The target was TsaE, a tRNA threonylcarbamoyladenosine biosynthesis protein from the Patescibacteria group. The site spanned strands, neighbouring loops and helical residues, mixing hydrophobic side chains with lysines and arginines.

Target sequence: MEFITKSASETKSLGEKIAVDLAISHQPLVIALTGNLGSGKTTFVQGFAKGLGLKARIISPTFILMRKYGENFYHVDLYRLEGNIESEVRNLGIEDIWKDPKNIVVIEWAEKIKKMIPKSAQWIKFENLGKDERKITINH

The starting design was a 73-residue minibinder: QRAARAAHLARRRRIFRAFLEFENFLREDFNEEFGGDDGDDEAYAFQDEFFYILEYRFAEFLRAFDEAFDRAQ

Structure prediction before any mutation:
């Protein structure tokens, strides 16, 4: 399923809608995001967090790769990881986090650990089409 | 040696989890005072700076924690 958004506001609104749909369906618990810098991933996450009812201002983690918000929402950004990526990610204990069915984990640059990501994960691809337009592809 | 490294990694994960809980608590406290997504731009600049420094220092702590373990081996 593909969406073309015309603004950051539309990208945020799409994130919010997806979060609401997830709350109703109870699946999936891991959301894997791919796409280049400036493609709308973090804007989508801001909307997604709002759709979960979170009030916090969402910005990507810089030095620790992961932040927790509210009771069960985790935002991970693997942009800075190089070298022994899977080992570094295992040292975070993220696998124990996403094995817990109450937790919701959103991962930016998830392709860096594609083999570790649960097969049940929802993959979302972000492409910058120029100006304020983004192409957002949601795979099953 | 494998048992000691496994124990070190387990403690490291517990420390990391505790930090995430503490940071989340602080973030919620700031949001109550500064109004969530309608907050003052200057207050957001302060929060961003604060959490940037906090996370940088915690990353340094984890590196030192790992170095101390390695030296003890």
């Amino acid at each position: 399923m593909e969406f073309i958004t015309k603004s950051a506001s539309e990208t945020k609104s799409l994130g919010e809608k997806i979060a609401v749909d997830l709350a109703i369906s109870h699946q999936p618990l891991v959301i894997a995001l791919t796409g280049n810098l400036g493609s709308g991933k973090t804007t989508f996450v801001q909307g997604f967090a709002k759709g979960l009812g979170l009030k916090a201002r969402i910005i990507s983690p810089t030095f620790i790769l992961m932040r927790k918000y509210g009771e069960n929402f985790y935002h991970v950004d693997l942009y800075r990881l190089e070298g022994n990526i899977e080992s570094e990610v295992r040292n975070l204990g993220i696998e124990d986090i996403w094995k817990d069915p109450k937790n919701i984990v959103v991962i930016e640059w998830a392709e860096k650990i594609k083999k570790m990501i649960p097969k049940s994960a929802q993959w979302i691809k972000f492409e910058n089409l120029g100006k304020d337009e983004r192409k957002i592809t949601i795979n099953h | 040696q494998r048992a000691a490294r496994a124990a070190h990694l387990a403690r490291r994960r517990r420390i990391f989890r505790a930090f995430l809980e503490f940071e989340n608590f602080l973030r919620e406290d700031f949001n109550e005072e500064f109004g969530g997504d309608d907050g003052d731009d200057e207050a957001y600049a302060f929060q961003d700076e604060f959490f940037y420094i906090l996370e940088y220092r915690f990353a340094e702590f984890l590196r030192a924690f790992d170095e101390a373990f390695d030296r003890a081996q």

Every structure and binding outcome here came from prediction, and nothing was measured. The binder initially met the target through two helices, and each mutant was built on the running best and compared with it.

With Phe16Gly, the complex was predicted to form less readily. Phe16, on the binder's first helix, had rested against target Ile64, Met66 and Leu92, whereas glycine made no lasting contact. Removing the ring probably left that hydrophobic patch uncovered.

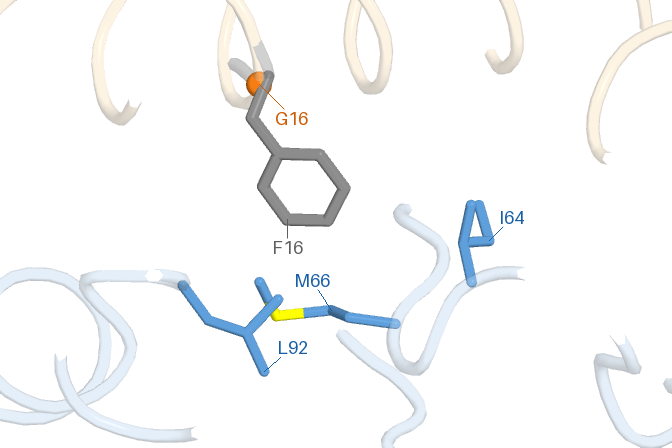
Phe16Gly, with the old side chain in gray, the new residue in orange and target Ile64, Met66 and Leu92 in blue. The close-ups each come from a single predicted structure, whose polar contacts are dashed; the text goes by what most predictions agree on, which may be fewer bonds.

The model said Arg27Leu left the interface about as strong as before. Leucine kept this first-helix position's contact with target Tyr69, lost the one with Ala56 and removed a positive charge near target Arg67. Any relief from repulsion brought no net benefit, so arginine stayed.

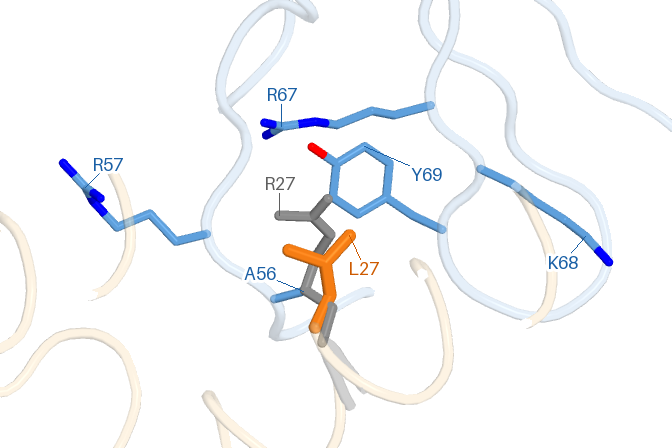
Arg27Leu beside target Ala56, Arg67 and Tyr69.

The Leu20Asp mutant was a far weaker predicted binder than the running best. Leu20, a turn along from binder Phe16, had lain against target Met66 and Tyr74. With aspartate, the binder could not be placed reliably, plausibly because burying a charge on that surface was too costly.

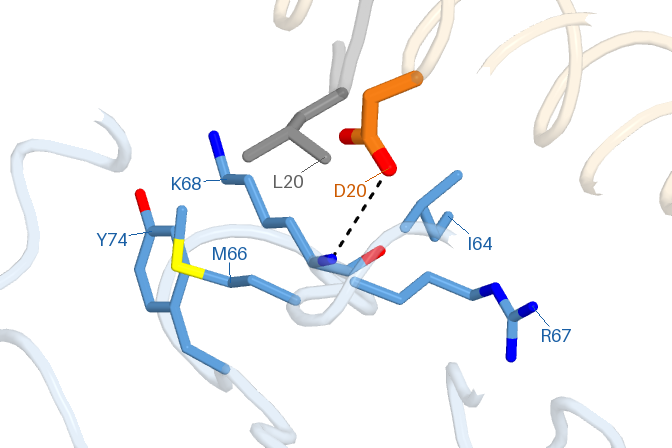
Leu20Asp with target Ile64, Met66 and Tyr74.

Asn24Gln destabilized the modelled complex. On the first helix, asparagine had touched target Lys68 and Tyr69 and hydrogen-bonded to the Gly70 backbone. The longer glutamine kept all this and added a hydrogen bond to Lys68, so the contacts did not explain the decline.

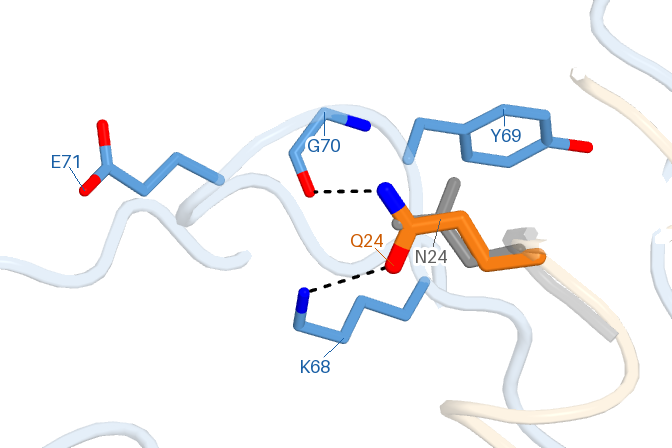
Asn24Gln near target Lys68, Tyr69 and Gly70.

After Tyr44Gln, the complex was expected to form more readily, and this mutant became the running best. Tyrosine, on the second helix, had only leaned against target Arg57, while glutamine also hydrogen-bonded to it. An amide oxygen suits arginine's donor groups, which may explain the gain. The binder's loop residue Asp37 also picked up a salt bridge to target Lys12 and a hydrogen bond to target Gln46.

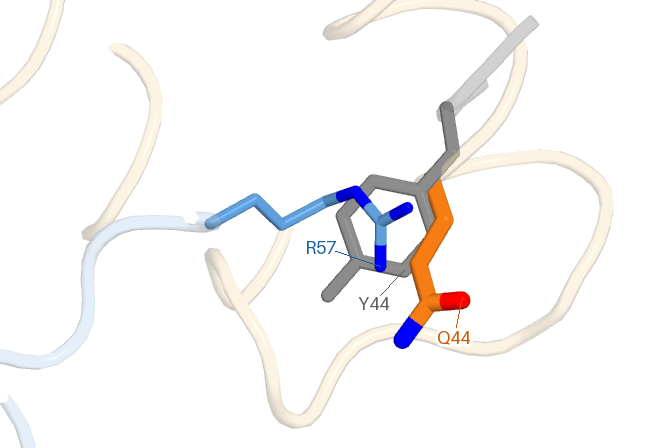
Tyr44Gln next to target Arg57.

In the model, Glu55Asp left interface strength about the same, and it was not kept. The shorter acid on the second helix preserved the salt bridge to target Arg67 and the contact with Ile64, while trading packing against Arg67 for Phe63. Binder Glu23 also paired with Arg67, perhaps offsetting contacts lost elsewhere.

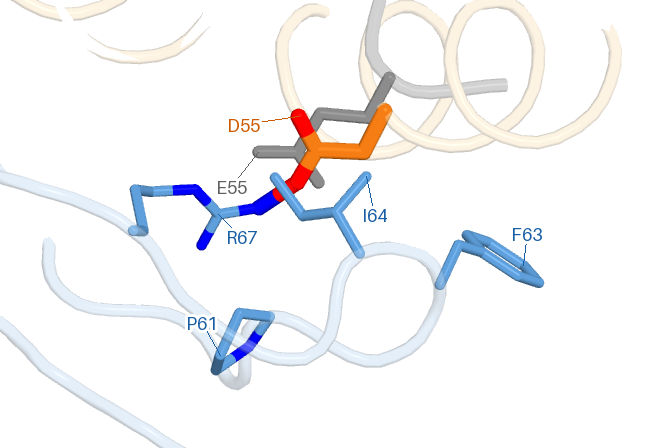
Glu55Asp among target Phe63, Ile64 and Arg67.

The Gln44His mutant was a stronger predicted binder and took over as the running best. Like glutamine, histidine both touched and hydrogen-bonded to target Arg57. Its compact ring may have presented the bonding atom more rigidly, but the contacts alone did not account for the improvement, and binder Tyr52 even lost contact with target Phe63.

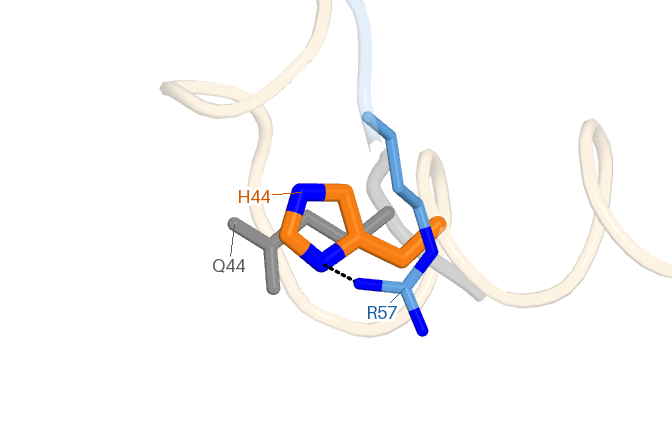
Gln44His beside target Arg57.

Glu55Asp, now made alongside His44, destabilized the computed complex. Aspartate again retained the contact with target Ile64 and the salt bridge to Arg67, while binder Arg13 lost its packing against target Asn91 and other contacts appeared. No clear cause emerged, but a mutation tolerated in one background had proved costly in another.

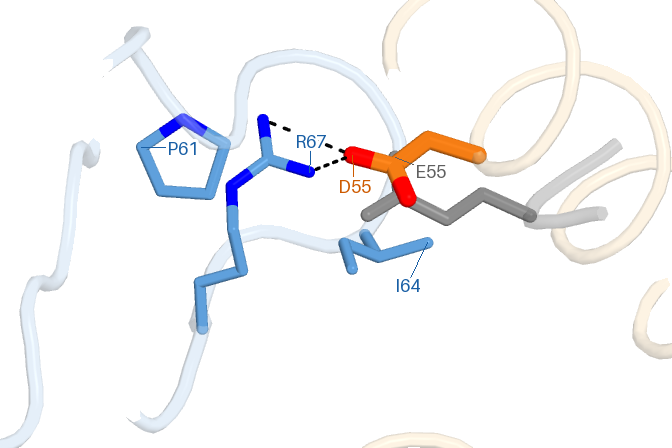
Glu55Asp with target Pro61, Ile64 and Arg67.

With Asp29Leu, the complex was predicted to form about as readily. Neither residue at this first-helix position held a contact with the target, which probably explains why exchanging a charge for a hydrophobic group mattered little. Aspartate stayed.

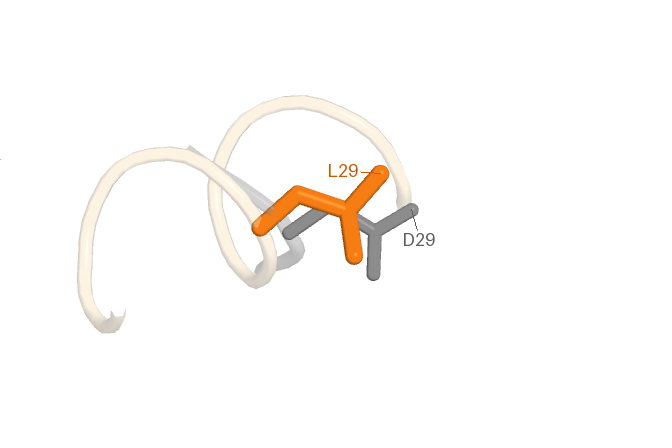
Asp29Leu, with no target residue close enough to be drawn.

The model found that Asp37Glu left the interface essentially intact. Either acid in this binder loop formed a salt bridge with target Lys12 and a backbone-to-backbone hydrogen bond with target Lys55. The extra reach added nothing evident and was not carried forward.

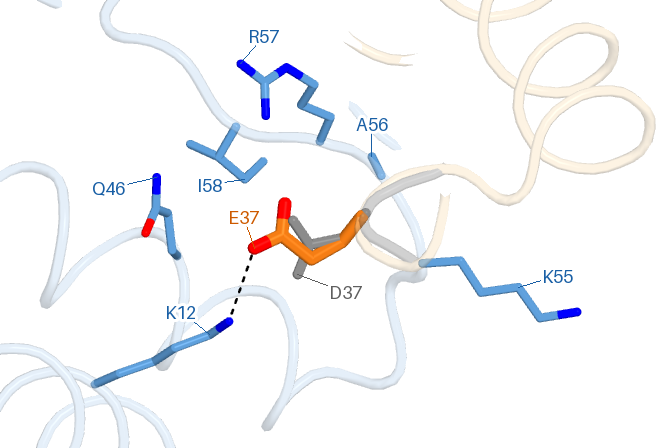
Asp37Glu near target Lys12, Gln46 and Lys55.

The Arg27Ile mutant was much like the running best in predicted binding and was set aside. Isoleucine kept the contact with target Tyr69 and removed the like charge near target Arg67, which gained a salt bridge to binder Glu23. As with leucine, a hydrophobic replacement was tolerated without being an advantage.

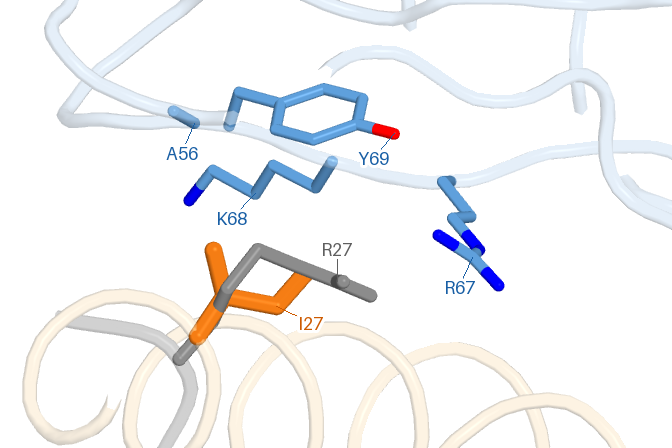
Arg27Ile alongside target Arg67 and Tyr69.

Asn31Ala left the modelled complex about as stable and was not adopted. Asparagine, late in the first helix, had touched target Ala56, and alanine touched neighbouring Lys55 instead. The amide therefore seemed dispensable.

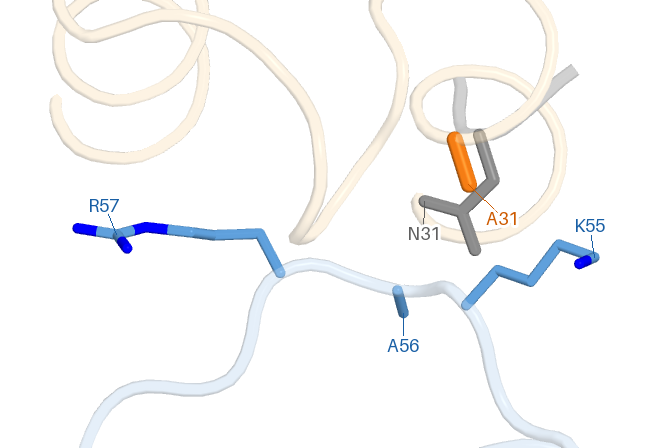
Asn31Ala by target Lys55, Ala56 and Arg57.

After Glu28Lys, the complex was expected to form about as readily, so glutamate stayed. This first-helix residue had only grazed target Gly70, and lysine found no consistent partner. The position was probably too peripheral for charge reversal to matter.

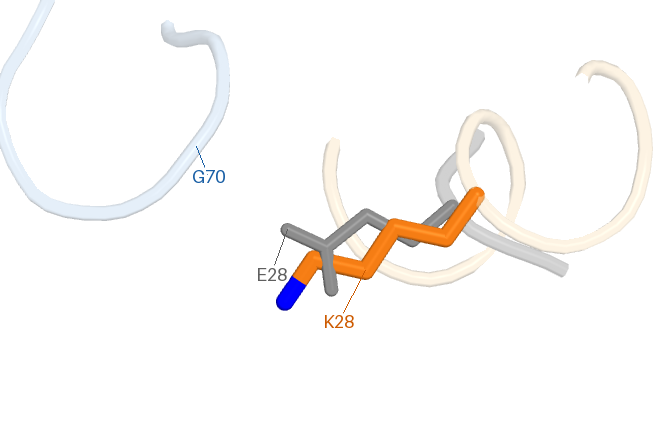
Glu28Lys near target Gly70.

According to the model, Arg13Leu weakened the interface. From the first helix, arginine had stretched across target Asn91, Leu92 and Gly93, while leucine reached only Gly93. Arginine's length apparently supplied packing that a shorter, branched side chain could not, despite being more hydrophobic.

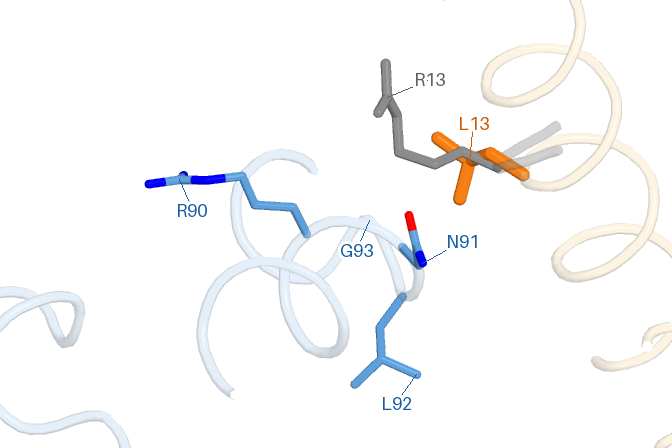
Arg13Leu with target Arg90, Asn91, Leu92 and Gly93.

The Asn24Ala mutant roughly matched the running best in predicted binding and was not kept. Alanine still touched target Lys68 but gave up Tyr69 and the hydrogen bond to the Gly70 backbone. Together with the glutamine result, this suggested that hydrogen bonds here contributed little, and that shrinking the residue was safer than lengthening it.

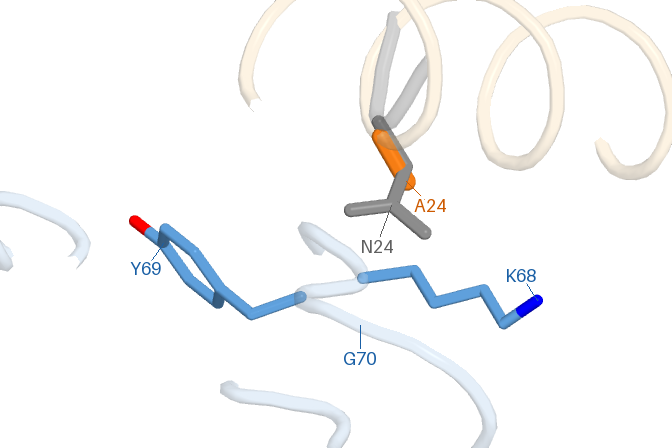
Asn24Ala beside target Lys68, Tyr69 and Gly70.

Asp48Glu destabilized the predicted complex. Aspartate, a turn from His44 on the binder's second helix, had sat against target Arg57 in a salt bridge. Glutamate lost that pairing and touched target Ile59 instead. The charge was unchanged, so the extra methylene probably carried the carboxylate out of position.

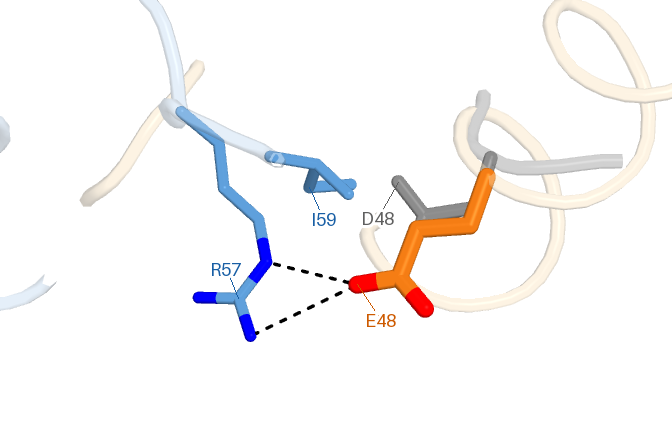
Asp48Glu with target Arg57 and Ile59.

With Leu20Glu, the complex was predicted to form far less readily. Leucine's packing against target Met66 gave way to glancing contacts with Met66, Arg67, Lys68 and Tyr74. Both acids had now fared badly here, suggesting that this spot needed a nonpolar partner despite the positive charges nearby.

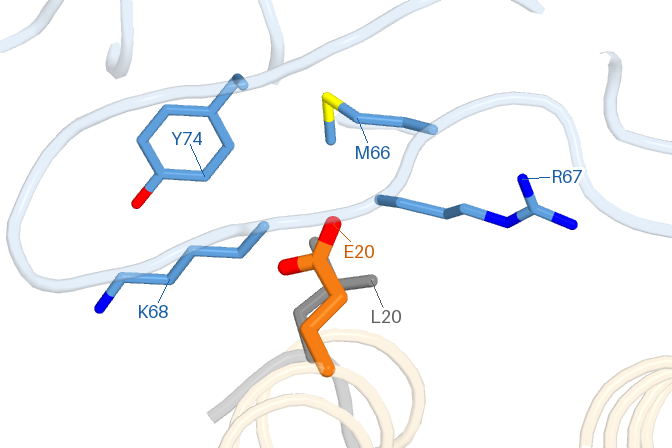
Leu20Glu among target Met66, Arg67, Lys68 and Tyr74.

The model said Asp37Asn left the interface about as strong, and aspartate was retained. The neutral amide lost the salt bridge to target Lys12 while the backbone hydrogen bond to target Lys55 survived. That salt bridge seemed to be worth little alone, as is common for charge pairs exposed to water.

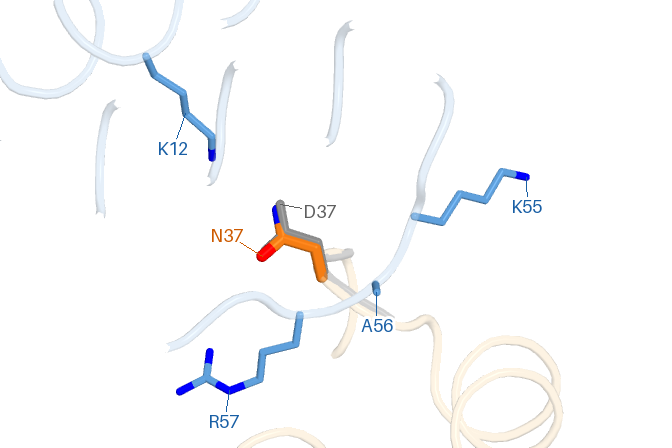
Asp37Asn near target Lys12 and Lys55.

The His44Trp mutant was a far weaker predicted binder than the running best. Tryptophan still lay against target Arg57 but made no hydrogen bond, and binder Asp37 lost its links to target Lys12 and Lys55. The indole lacks histidine's acceptor nitrogen, and its bulk may also have displaced the binder's loop.

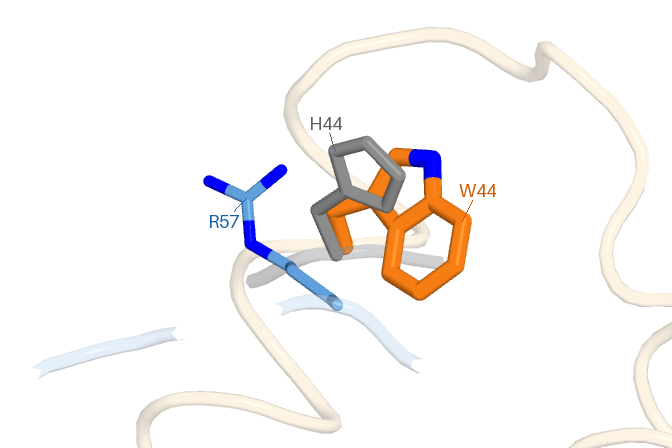
His44Trp next to target Arg57.

The best design overall was the Gln44His mutant, which differed from the start only by Tyr44His, reached by way of glutamine. It was predicted to bind far better than the starting design, with a confidently modelled interface.

Final sequence: QRAARAAHLARRRRIFRAFLEFENFLREDFNEEFGGDDGDDEAHAFQDEFFYILEYRFAEFLRAFDEAFDRAQ

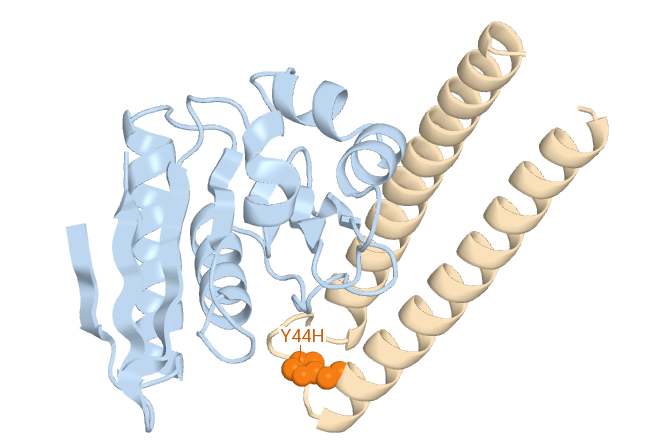
The whole final complex, with the target in pale blue, the binder in pale orange and the Tyr44His side chain as orange spheres.

For this target, the predictions favored a hydrophobic centre on the binder's first helix, with Phe16 covering target Ile64, Met66 and Leu92, and Leu20 against Met66. Beside them, the long binder Arg13 did better than leucine at reaching target Asn91 to Gly93. On the second helix, they favored closely fitted partners for target Arg57: a modestly sized hydrogen-bonding residue at binder position 44, with histidine ahead of glutamine, and the short acid Asp48. Glutamate was the safer choice at binder position 55, opposite target Arg67.

The predictions argued against glycine at binder position 16, an acid at 20, a large aromatic at 44, and lengthening the side chains at 24 or 48. Binder positions 27, 28, 29, 31 and 37 tolerated the mutations tried, but offered no predicted gain.